The target was the abasic site processing protein YedK from Escherichia coli.

Target sequence: CGRFAQSQTREDYLALLAEDIERDIPYDPEPIGRYNVAPGTKVLLLSERDEHLHLDPVFWGYAPGWWDKPPLINARVETAATSRMFKPLWQHGRAICFADGWFEWKKEGDKKQPFFIYRADGQPIFMAAIGSTPFERGDEAEGFLIVTAAADQGLVDIHDRRPLVLSPEAAREWMRQEISGKEASEIAASGCVPANQFSWHPVSRAVGNVKNQGAELIQPV

Starting minibinder: SFEDLEKMSIEELLEESEKLLAKIEEMSDGEDYQIRKNYVERKIKKAKEKGEDAGLSELIKAVKFNRRLVAVYERYYQ

Nothing here was measured in a lab: every structure and outcome was a computer prediction.

## Round 1: Tyr39 and Val72

Arginine in place of the binder's Tyr39, with phenylalanine in place of Val72, was predicted to impair binding severely. Val72 had nestled against target Pro39 and Pro71, while Tyr39 only grazed target Asp139 and Glu140. The variant could not be placed reliably on YedK. A bulky ring may have crowded the prolines, though neither replacement was tested alone. The starting design remained the incumbent.

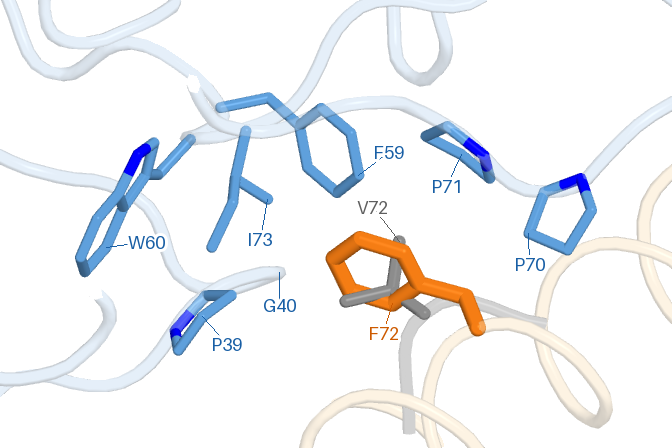
Phenylalanine (orange) in place of Val72 (gray), with target residues in blue, including Pro39 and Pro71. Dashes in these pictures mark polar contacts in a single prediction; only those that persist from model to model count as bonds in the text.

## Round 2: Arg68 and Tyr77

Leucine in place of Arg68 and lysine in place of Tyr77 greatly impaired predicted binding. Arg68 had hydrogen-bonded to the target backbone at Ala63 and Pro64. Tyr77 had lain against target Ala38, Pro39 and Val210 and bonded to the backbone of Pro39. No credible complex emerged, perhaps because leucine's side chain cannot donate hydrogen bonds and lysine lacks a broad ring.

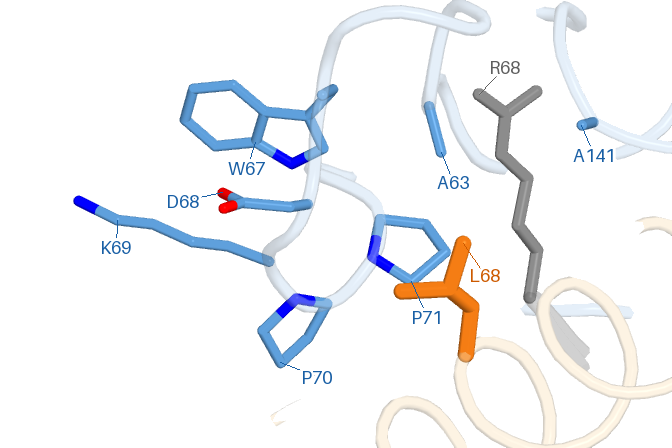
Leucine in place of Arg68, with target Ala63, Trp67 and Pro71.

## Round 3: Asp29

Asparagine in place of Asp29 was predicted to improve binding slightly, making this variant the incumbent. Both versions of this loop residue only brushed target Val210, Lys211 and Gln213, and a faint contact with target Thr41 dropped away. The replacement removed a negative charge, but the contacts did not explain the gain.

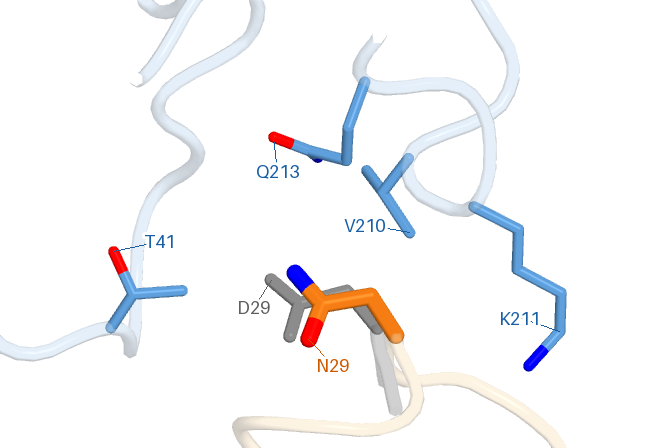
Asparagine in place of Asp29, with target Thr41, Val210, Lys211 and Gln213.

## Round 4: Tyr76

With glutamate in place of Tyr76, predicted binding was sharply impaired. The tyrosine, on the binder's fourth helix, had rested on target Pro39 and Ile73 and hydrogen-bonded to the backbone of Pro71. The variant's position became uncertain. A carboxylate probably suited that nonpolar patch poorly, and it could not stand in as a hydrogen-bond donor.

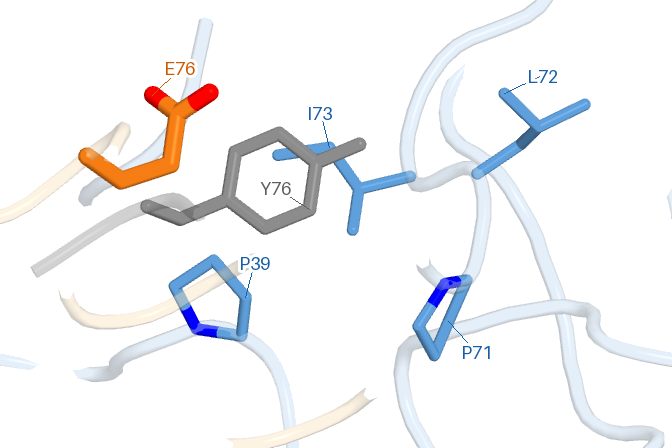
Glutamate in place of Tyr76, with target Pro39, Pro71 and Ile73.

## Round 5: Ser28 and Arg75

Threonine in place of Ser28, paired with tyrosine in place of Arg75, was predicted to impair binding. Tyr75 leaned on target Pro70 as the arginine had. However, loop position 28 and nearby binder Glu25 both lost backbone hydrogen bonds to target Lys211. This suggested a disturbed loop, without ruling out a cost from the tyrosine.

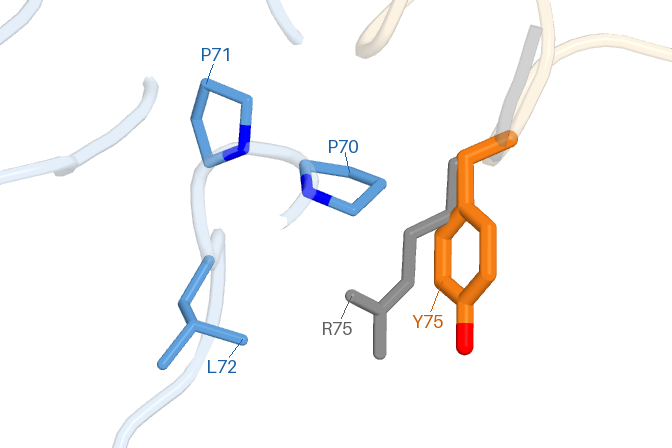
Tyrosine in place of Arg75, with target Pro70, Pro71 and Leu72.

## Round 6: Tyr76

Threonine in place of Tyr76 heavily impaired modelled binding, leaving no dependable arrangement of the two proteins. Threonine kept a hydroxyl group but was probably too short to cover target Pro39 and Ile73 or reach the backbone of Pro71. Like glutamate, it lacked the aromatic ring.

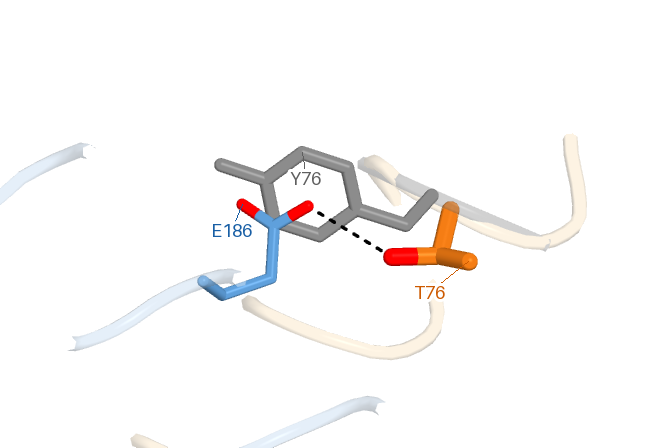
Threonine in place of Tyr76, with the old binder laid onto the new pose and target Glu186 drawn.

## Round 7: Glu25 and Ser28

Aspartate in place of Glu25 and glutamine in place of Ser28 were predicted to impair binding greatly. Both positions gave up their backbone hydrogen bonds to target Lys211 and kept only glancing contacts. Salt bridges also changed: binder Arg42 lost target Asp139, while binder Arg36 gained target Glu140. Small serine may have allowed a loop shape that glutamine and threonine did not, though it was never replaced alone.

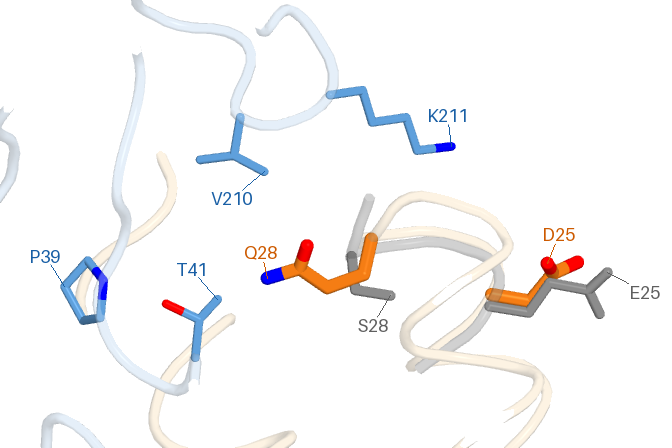
Aspartate in place of Glu25 and glutamine in place of Ser28, with target Val210 and Lys211.

## Round 8: Tyr39 and Arg42

Glutamate in place of both Tyr39 and Arg42, on the third helix, left predicted binding about the same, and the incumbent stayed. Packing and a salt bridge with target Asp139 gave way to a like-charge approach by Glu39, and binder Glu25 lost its bond to target Lys211. A new salt bridge from binder Lys61 to target Glu140 may have compensated.

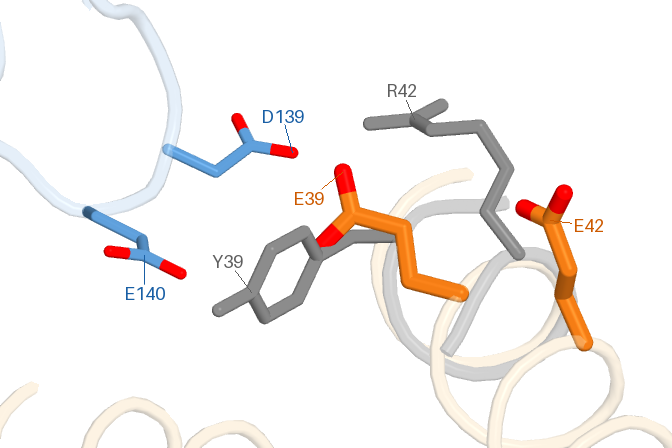
Glutamate in place of Tyr39 and Arg42, with target Asp139 and Glu140.

## Round 9: Tyr77

Glycine in place of Tyr77 brought a large predicted impairment in binding. No side chain remained to cover target Ala38, Pro39 and Val210 or bond to the backbone of Pro39, and the binder had no convincing placement. Losing that anchor was the likely cause, possibly compounded by a floppier tail.

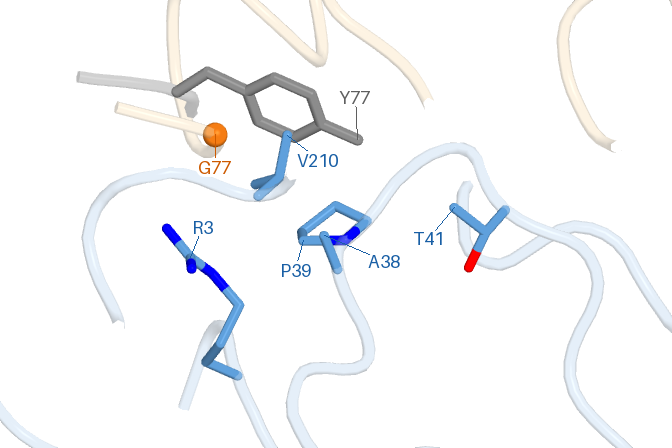
Glycine in place of Tyr77, with target Ala38, Pro39 and Val210.

## Round 10: Ser28 and Val72

Threonine in place of Ser28, this time with leucine in place of Val72, was predicted to impair binding. Leucine still met target Pro39 and Pro71 and also reached Gly40, but the binder shifted. As in round 5, the backbone bonds from positions 25 and 28 to target Lys211 vanished. The shared threonine was a plausible cause, leaving leucine's own effect unclear.

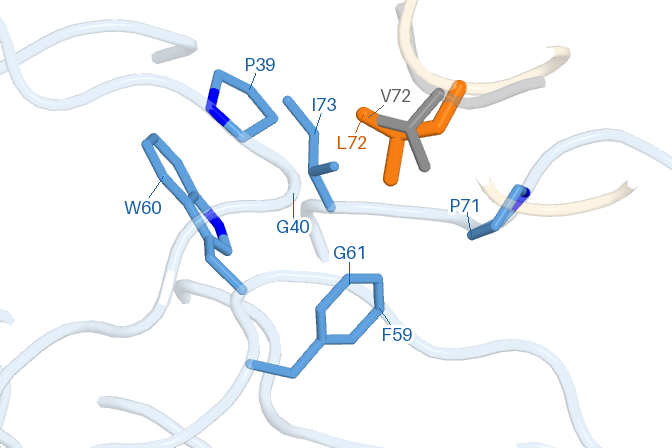
Leucine in place of Val72, with target Pro39, Gly40 and Pro71.

## Round 11: Arg36 and Tyr77

Glutamine in place of Arg36 and methionine in place of Tyr77 severely impaired predicted binding, and the modelled complex was unreliable. Arg36 had formed a salt bridge with target Asp139 while sitting near the target's positive Lys42. Methionine, though hydrophobic, offered neither ring nor hydroxyl to target Pro39. The glycine result made position 77 the likelier culprit.

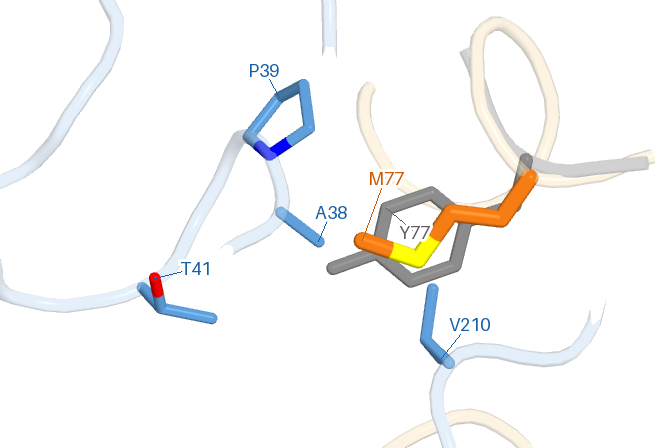
Methionine in place of Tyr77, with target Ala38, Pro39 and Val210.

## Round 12: Arg36 and Arg68

With tyrosine in place of Arg36 and alanine in place of Arg68, binding was predicted to be badly impaired. No trustworthy complex remained. Tyrosine could not keep the salt bridge to target Asp139, and alanine could not reproduce Arg68's hydrogen bonds to the target backbone at Ala63, Pro64 and Trp67. Together with round 2, this implicated Arg68 without isolating it.

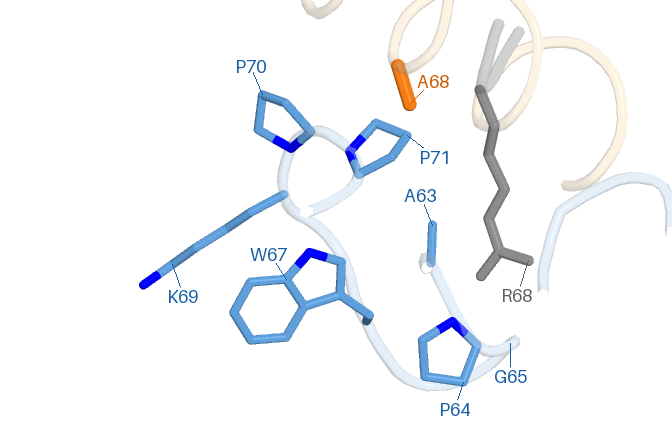
Alanine in place of Arg68, with target Ala63, Pro64 and Trp67.

## Round 13: Arg36 and Phe65

Histidine in place of Arg36 and methionine in place of Phe65 made little difference to predicted binding and were not kept. His36 merely skimmed target Gly40, shedding both the attraction to target Asp139 and the repulsion from Lys42, which may have cancelled out. Methionine preserved the contact with target Phe59 and added Glu140 and Ala141, suggesting that position 65 did not need a ring.

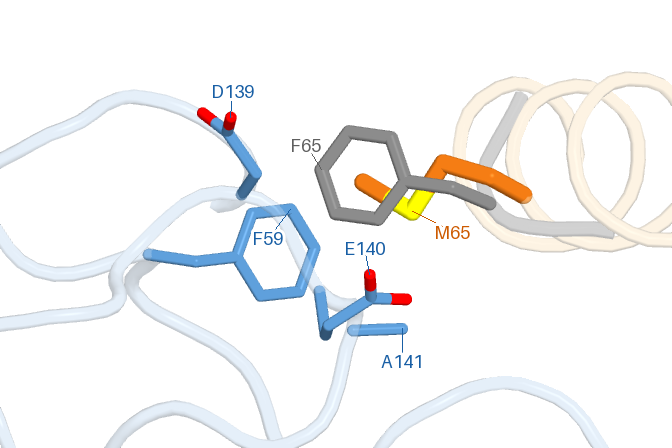
Methionine in place of Phe65, with target Phe59, Glu140 and Ala141.

## Round 14: Tyr39 and Lys43

Glutamate in place of Tyr39 and arginine in place of Lys43 slightly improved predicted binding, and both entered the incumbent. Arg43 maintained the salt bridge to target Glu140, and binder Lys61 added another. Glu39 again sat near the like-charged target Asp139, which lost its bridge to binder Arg42. Arginine's broader charged group may have paired better with Glu140, but it was not tested separately.

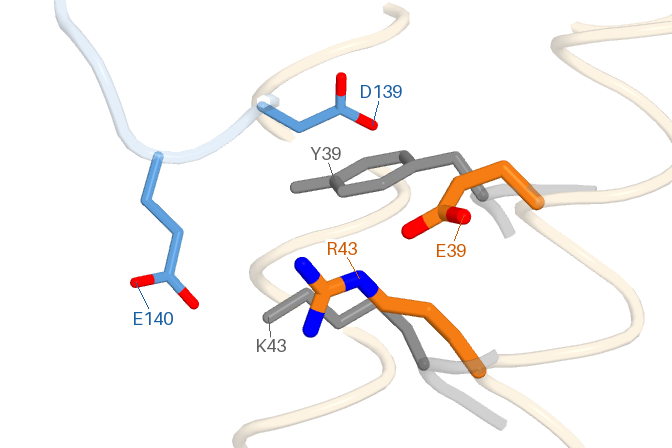
Glutamate in place of Tyr39 and arginine in place of Lys43, with target Asp139 and Glu140.

## Round 15: Tyr77

Leucine in place of Tyr77 was predicted to impair binding greatly. Leucine still touched target Ala38 and Val210 but lost both the packing and the backbone hydrogen bond at target Pro39. Alongside glycine and methionine, it suggested that this site called for tyrosine's combination of reach, flat surface and hydroxyl.

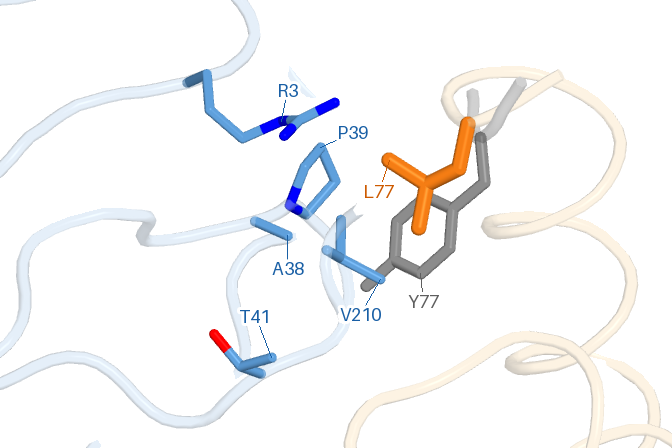
Leucine in place of Tyr77, with target Ala38, Pro39 and Val210.

## Round 16: Asn29 and Tyr73

Alanine in place of Asn29 and methionine in place of Tyr73 were predicted to improve binding, and both were carried forward. Ala29 only grazed target Val210, Lys211 and Gln213, and position 73 made no lasting target contact before or after. Elsewhere, binder Glu26 gained a backbone hydrogen bond to target Lys211, and binder Arg68 bonded to the backbone of target Asp139. The benefit was probably indirect and could not be assigned to either replacement.

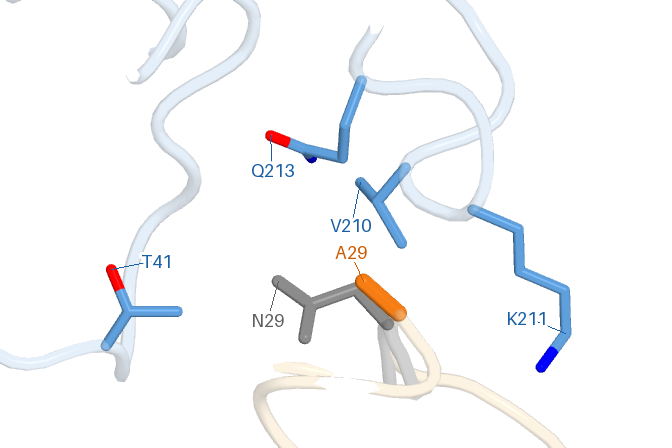
Alanine in place of Asn29, with target Thr41, Val210, Lys211 and Gln213.

## What the predictions favored

The round 16 variant ranked best overall, with predicted binding far better than the start. It differed from the starting design by Ala29, Glu39, Arg43 and Met73.

Final sequence: SFEDLEKMSIEELLEESEKLLAKIEEMSAGEDYQIRKNEVERRIKKAKEKGEDAGLSELIKAVKFNRRLVAVMERYYQ

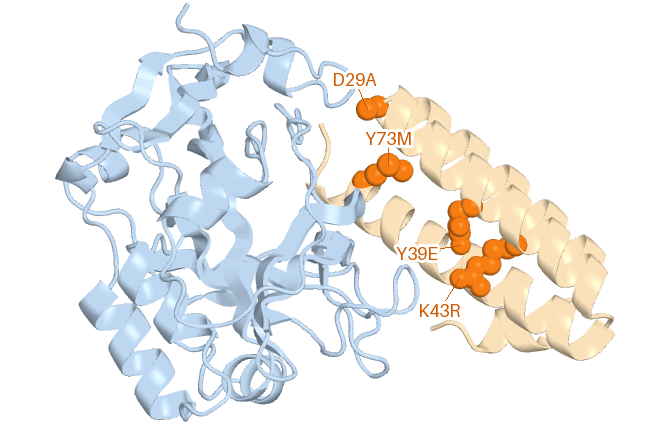
The final complex, with the target pale blue, the binder pale orange and side chains that differ from the start as orange spheres.

Above all, the predictions favored tyrosines at binder positions 76 and 77, packed around target Pro39 and hydrogen-bonded to the target backbone. Paired replacements gave less direct support for compact valine at 72, against the target's prolines, and for arginine at 68 as a long hydrogen-bond donor. In the final model, that arginine lay on target Phe59 and bonded to the backbone of Asp139, Ala141 and Glu142. Position 65 appeared to accept either phenylalanine or methionine.

Around this core, the predictions favored keeping binder Glu25 and Ser28 with their backbone bonds to target Lys211, a small neutral residue at 29, and positive side chains at 43 and 61 facing target Glu140. Binder positions 36, 39 and 42 tolerated some changes. The replacements to avoid were those that removed either anchoring tyrosine and, less certainly, those that removed Arg68 or added bulk at 28 or 72.